Reshaping a minibinder against a PE domain-containing protein

The target is a PE domain-containing protein, or possibly one domain of it: MTDQQTTAENAHDAAIAAAEAIRTLNHLTFSKGWAESRPGDVSAVASSLLRLAEGLPQALTQLYAELDRLDQADAIRMDNGQEPAVAAGQTLAAIERTRAYAEQMRSTLTTAAQGLDHMGGHYQADEDEEL

The starting design is a 68-residue minibinder: SLSEFEKQAKKAELKGLIFQYEFVIEYNQGALARIEDKDSKKAKAIQKAIEKLKQLIEMAKKMLEELN

Predicted complex (target, then binder):
Amino acid sequence: MTDQQTTAENAHDAAIAAAEAIRTLNHLTFSKGWAESRPGDVSAVASSLLRLAEGLPQALTQLYAELDRLDQADAIRMDNGQEPAVAAGQTLAAIERTRAYAEQMRSTLTTAAQGLDHMGGHYQADEDEEL
Amino acid sequence: SLSEFEKQAKKAELKGLIFQYEFVIEYNQGALARIEDKDSKKAKAIQKAIEKLKQLIEMAKKMLEELN
Repeated sequence: MTDQQTTAENAHDAAIAAAEAIRTLNHLTFSKGWAESRPGDVSAVASSLLRLAEGLPQALTQLYAELDRLDQADAIRMDNGQEPAVAAGQTLAAIERTRAYAEQMRSTLTTAAQGLDHMGGHYQADEDEEL
Repeated sequence: SLSEFEKQAKKAELKGLIFQYEFVIEYNQGALARIEDKDSKKAKAIQKAIEKLKQLIEMAKKMLEELN
């Protein structure tokens, strides 16, 4: 299952796999999912989420570009009677605002990852070794 | 004190809306400039949308002024 998901052959399947990976992460870290975790485990997940956040602005820029191209080609049909160019403008503005938020997410997640990079576990085993 | 913080949050929201409306206007103005027949159904729909967005911007600016 997972290997097939990592070899996605089109944009749609790649986006689905990304969403499903986040749902799996949420399951694996809910409540008791972190039972044996250390700051290093939190750091590893945060660093991977930072790489996700670093990629989002480019993905949104490319989504913007394709929708803009479709609109300029008069290739969009609306099911609500709206003029496609008007709807495209509204949608593109929302995509661009989302891209700006993704950049802020990247920036703040960088701070979190940097903080985590300095953290280590403090275990009862270390205290027992001193006894 | 708390009402002042709520005013600043609402001002930020209104400024964000104005930015989005201006973005859509700029996009639609570009689309309109690329249309040869300015009397076409498509061109008229775009012109109408731009006018509505200008009205929404004026309304949002009035709301900002009322928060001062």

The site is mostly helical. Small and nonpolar target residues, including A85, V86, G89, L92 and A93, lie alongside acidic D68, D71, D74 and E83 and basic R97. The binder's first helix meets this surface with Q20, F23, V24, Y27 and R34, and its second with K42, A45, I46 and A49.

All structures and outcomes here are computed predictions, with no laboratory measurement behind them. Each round makes replacements in the baseline, the best binder so far, and is compared with it.

1. G to Q at position 16, V to Y at 24 and I to V at 46 together score below the baseline. Originally, binder G16 grazes target R97, V24 rests on target G89 and Q90, and I46 covers target A85. Tyrosine may be too bulky at 24, but the variant cannot be placed reliably, so the cause stays open.

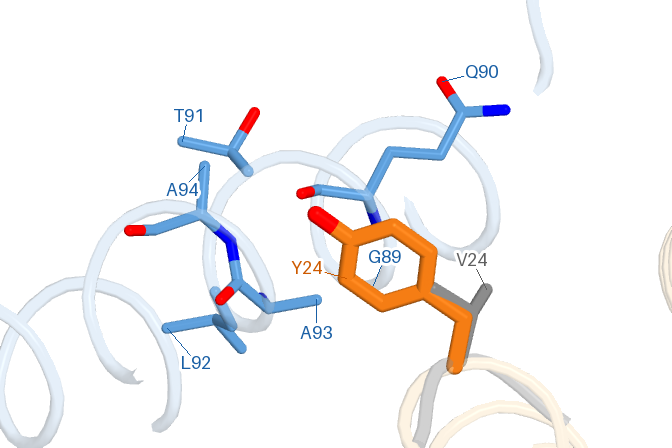
V to Y at 24, overlaid on the earlier pose near target G89 and Q90, with the old side chain gray, the new one orange and target residues blue. In every panel, a dashed line is a polar contact in that particular model; the discussion ignores those that don't recur across predictions.

2. With F to M at position 23, Y to D at 27 and A to R at 49, the modelled interaction gets weaker. In the baseline, F23 lies against target Y64, A93 and E96, Y27 hydrogen-bonds to target D68 and D71, and A49 meets target V86. No dependable pose emerges, although aspartate at 27 would plausibly repel those target aspartates.

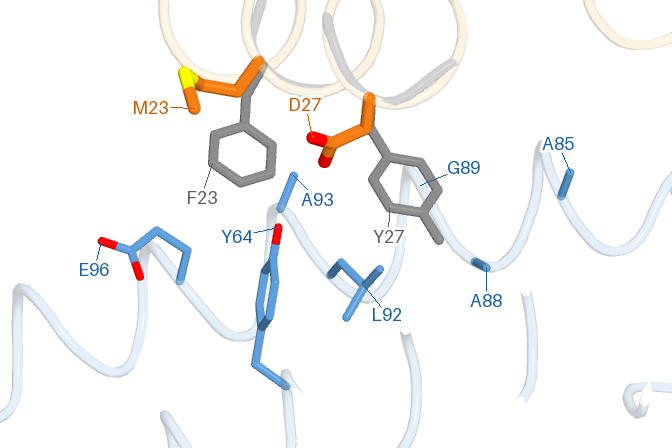
Y to D at 27 and F to M at 23, overlaid on the earlier pose near target Y64, L92 and E96.

3. Q to E at position 20, N to H at 28 and L to N at 53 score far above the baseline and are carried forward. Where Q20 hydrogen-bonds to target R97, E20 forms a salt bridge and nestles against target A93, A94 and R97. H28 turns a glancing contact into a hydrogen bond to the target's A85 backbone and packing against its V86 and G89. Position 53 has no lasting contact either way.

   Binder E13 and F19 also engage target R97, while V24, Y27 and R34 give up some packing. Charge pairing and a closer fit at 28 are likely contributors, but neither is isolated.

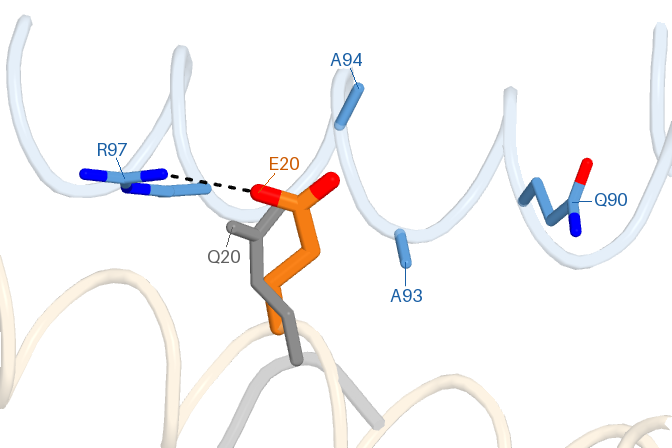
Q to E at 20, beside target A93, A94 and R97.

4. The modelled interaction becomes much weaker with F to M at position 19, E to K at 20 and A to V at 49. Baseline F19 leans on target E96 and R97, E20 pairs with that arginine, and A49 touches target V86. The new placement is uncertain, but lysine facing arginine suggests repulsion.

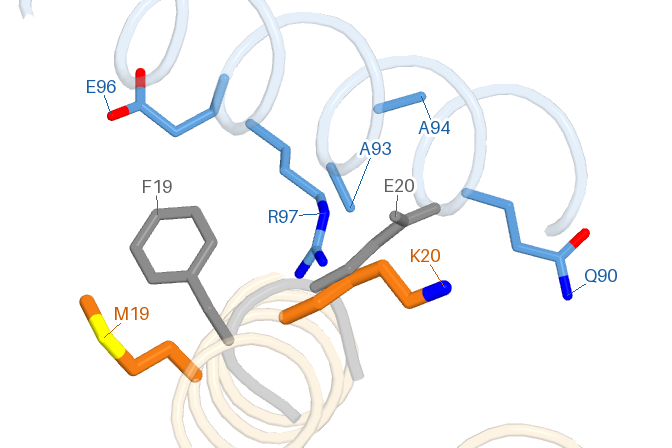
E to K at 20 and F to M at 19, near target E96 and R97.

5. E to K at position 13, Y to N at 27 and I to V at 46 score far below the baseline. The replacements reverse a charge paired with target R97, remove the ring reaching target D68 and D71, and shorten the side chain on target A85. Without a trustworthy pose, any could be responsible.

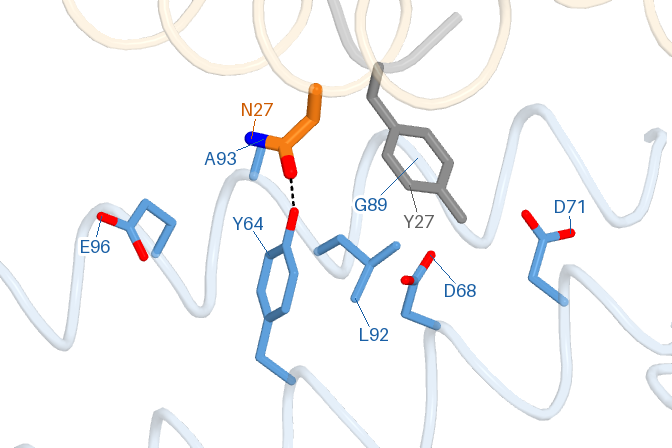
Y to N at 27, near target D68, D71 and L92.

6. Combining Y to F at position 27 with K to L at 42 greatly weakens the modelled interaction. Phenylalanine lacks the hydroxyl that bonds to target D68 and D71, and leucine cannot reproduce K42's salt bridge to target D74. Losing these polar groups may explain why the binder finds no convincing position.

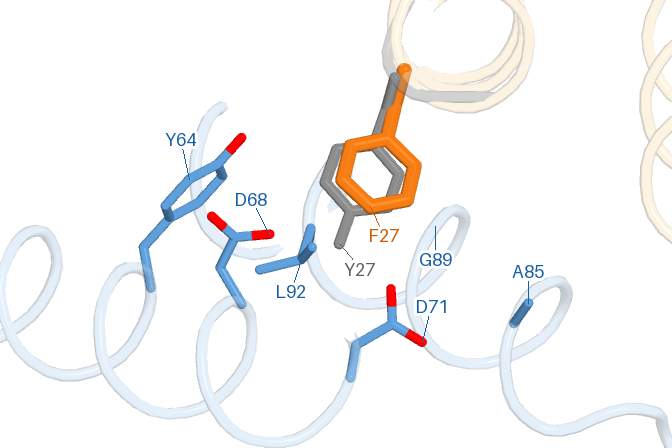
Y to F at 27, beside target D68, D71 and G89.

7. This round makes E to Y at position 13 and G to Q at 16, and scores below the baseline. Y13 loses the salt bridge to target R97, and Q16 packs against that arginine in place of glycine's backbone hydrogen bond. Binder F19 and E20 also lose packing, suggesting a looser fit at this end.

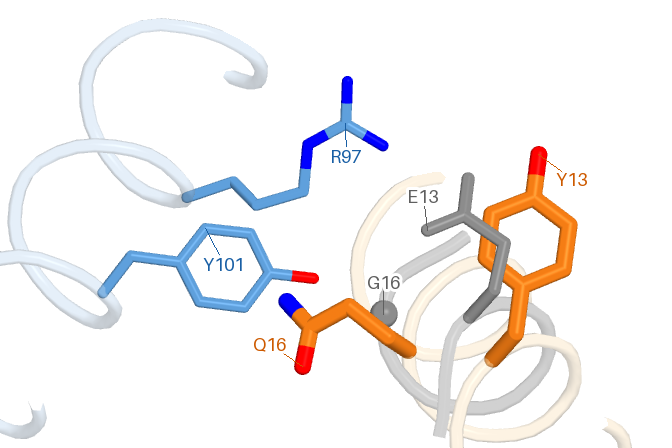
G to Q at 16 and E to Y at 13, with target R97 and Y101.

8. Y to V at position 27 scores far below the baseline. Valine still touches target G89 but loses the hydrogen bonds to target D68 and D71 and the packing on target L92. Binder E13, F19 and H28 lose contacts too, while V24 and R34 gain some. This lone replacement shows that tyrosine matters, probably for both its reach and its hydroxyl.

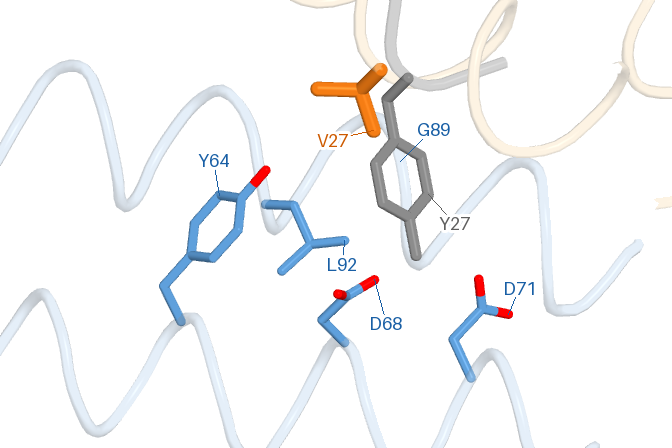
Y to V at 27, among target D68, D71, G89 and L92.

9. A to R at position 12, E to R at 13 and Y to H at 27 leave the modelled interaction much weaker. Baseline A12 only brushes target Y101, while E13 pairs with target R97. No reliable pose results, but added arginines may repel R97, and histidine may fall short of the target aspartates.

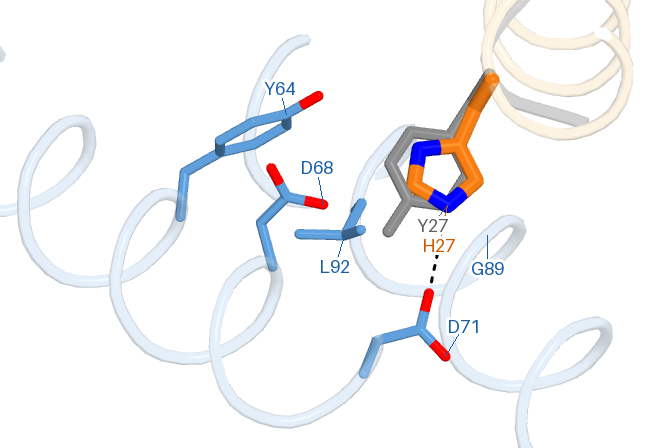
Y to H at 27, near target Y64, D68 and D71.

10. A variant with F to I at position 23, Y to F at 27 and H to E at 28 scores far below the baseline. It removes the ring on target Y64, the hydroxyl serving target D68 and D71, and the histidine against target A85, V86 and G89. Its pose is unresolved, and these effects cannot be separated.

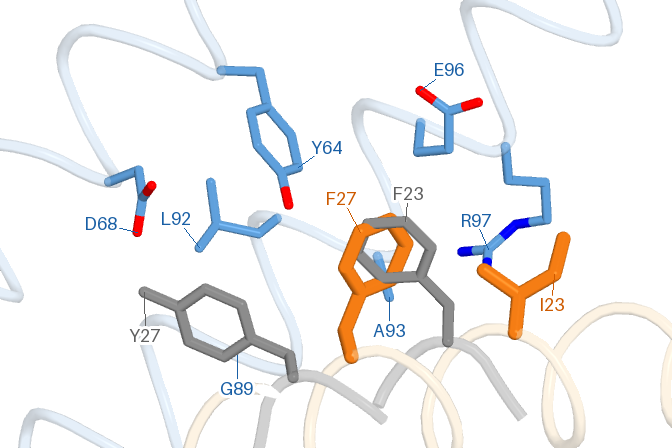
Y to F at 27 and F to I at 23, near target Y64, D68 and A93.

11. With A to S at position 31, the modelled interaction gets stronger, and the baseline takes on S31. Alanine here on the first helix makes no persistent contact, whereas serine just reaches target D71. Binder R34 regains target Q72, and H28 loses its backbone hydrogen bond. A small hydroxyl may suit this acidic edge, though so light a contact explains little.

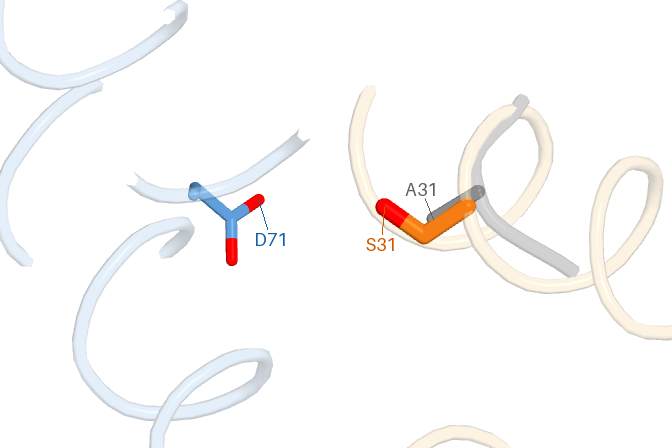
A to S at 31, beside target D71.

12. Y to S at position 27 makes the modelled interaction much weaker. The variant has no clear placement. Serine keeps a hydroxyl, but is presumably too short to carry it to target D68 and D71 or to cover target G89 and L92 as tyrosine does.

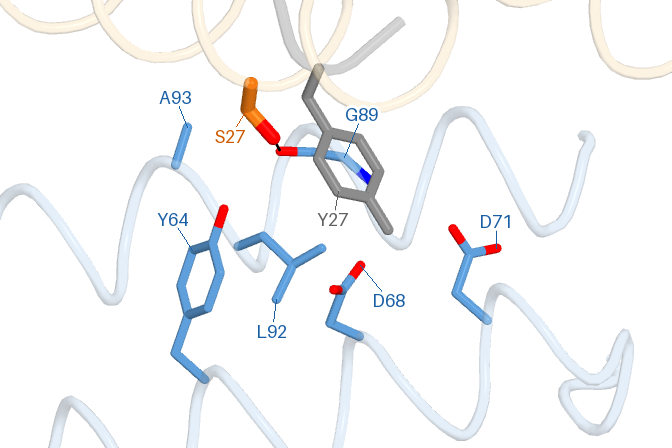
Y to S at 27, with target D68, D71, G89 and L92.

13. Y to F at position 27, R to Q at 34 and A to G at 49 score far below the baseline. The old residues contact the target's aspartates, Q72 and V86, respectively, and the new contacts cannot be established. The missing hydroxyl is again a suspect, and glycine may also destabilize the second helix.

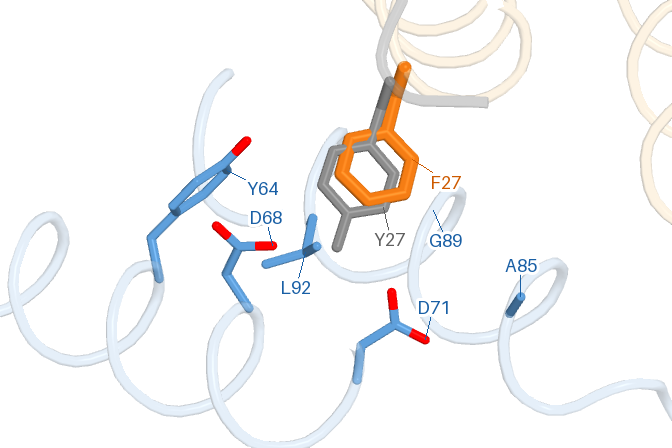
Y to F at 27, near target D68, D71 and L92.

14. The replacement K to R at position 42 scores below the baseline. Arginine keeps the salt bridge to target D74 and the packing on target E83, and also pairs with E83's charge, while binder G16 loses its backbone hydrogen bond to target R97. The contacts do not clearly explain the drop.

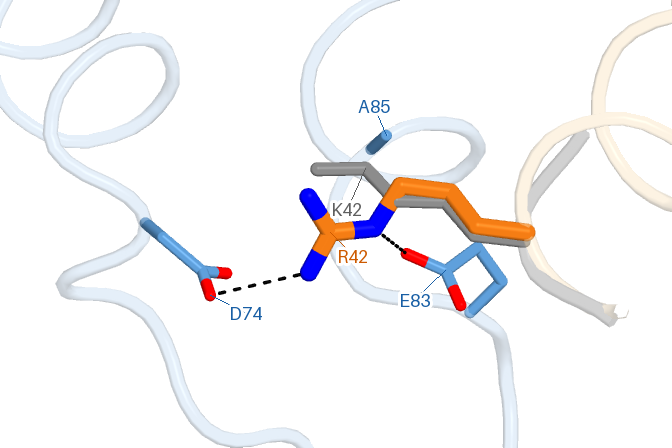
K to R at 42, beside target D74, E83 and A85.

15. V to S at position 24 and I to L at 46 strengthen the modelled interaction, and both join the baseline. S24, like valine, only skims target G89, Q90 and A93. L46 keeps target A85 and adds target V86, although binder G16's backbone hydrogen bond disappears. Leucine may fit this nonpolar patch better, but serine could contribute too.

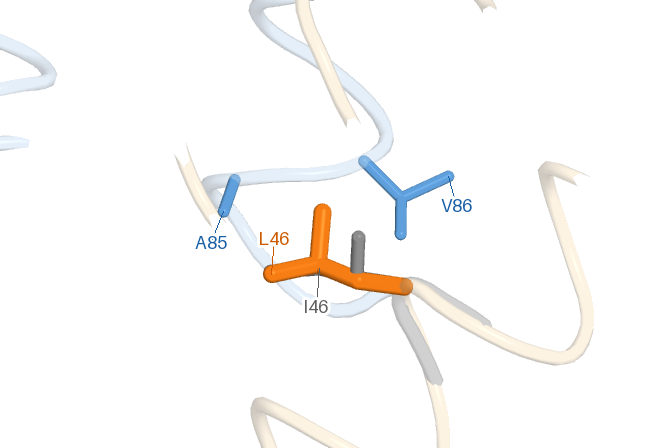
I to L at 46, against target A85 and V86.

16. Together, L to Q at position 17, S to V at 24 and R to T at 34 score below the baseline. Positions 17 and 24 remain in marginal contact, while the shorter T34 lets go of target Q72. That loss may matter, even though binder Y27 gains a hydrogen bond to Q72 and F23 reaches target L92.

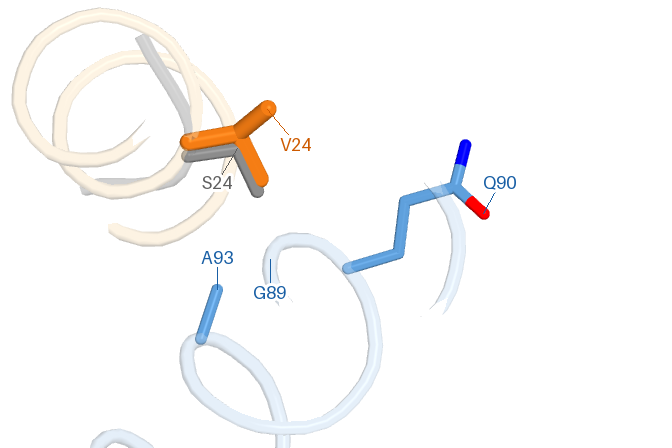
S to V at 24, near target G89, Q90 and A93.

17. A to V at position 12 and F to I at 23 score about level with the baseline, which stays. Position 12 still only grazes target Y101. I23 loses target Y64 but keeps target A93 and E96, suggesting that a nonaromatic hydrophobic side chain can serve here.

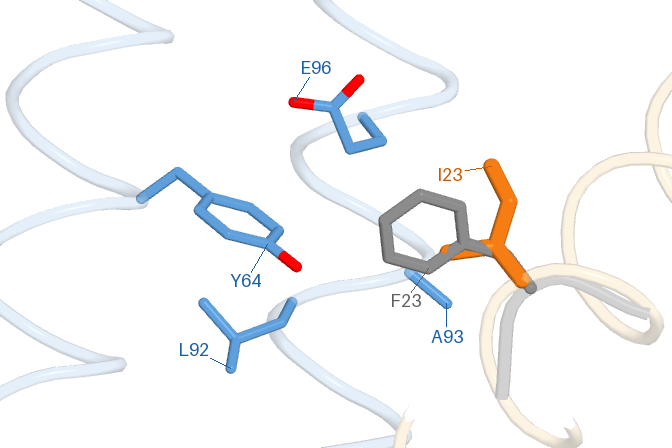
F to I at 23, among target Y64, A93 and E96.

18. G to S at position 16 leaves the modelled interaction essentially unchanged and is not kept. Serine turns faint contacts with target R97 and Y101 into hydrogen bonds. Binder E13, L17 and H28 also gain contacts, while R34 leaves target Q72. A richer set of contacts need not bring a better prediction.

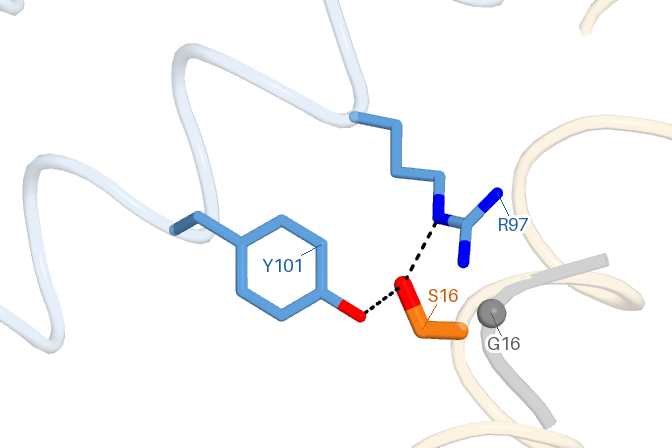
G to S at 16, beside target R97 and Y101.

The best design comes from round 15, carries E20, S24, H28, S31, L46 and N53, and scores far above the start, with a confidently predicted interface: SLSEFEKQAKKAELKGLIFEYEFSIEYHQGSLARIEDKDSKKAKALQKAIEKNKQLIEMAKKMLEELN

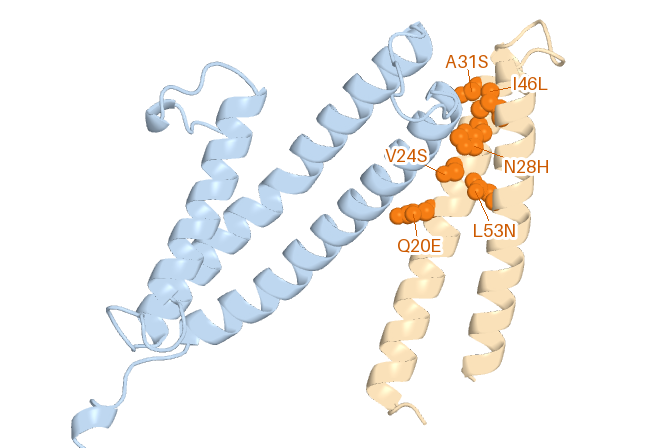
The final complex, with the target pale blue, the binder pale orange and side chains that differ from the start as orange spheres.

The predictions favor tyrosine at binder position 27, with its ring on target G89 and L92 and its hydroxyl at target D68 and D71. Every variant lacking it scores lower, though only valine and serine are tested alone. Around target R97, they favor acidic residues at 13 and 20, with F19 packing alongside. Position 23 appears to accept either phenylalanine or isoleucine against target A93 and E96.

Toward the other end, the favored design covers target A85 and V86 with H28, L46 and A49, sets a small polar S31 near target D71, rests R34 on target Q72, and pairs target D74 with lysine rather than arginine at 42. Several of these preferences rest on grouped replacements and remain tentative. The predictions argue most clearly against giving up the reach or hydroxyl of Y27, and also caution against positive charge facing target R97.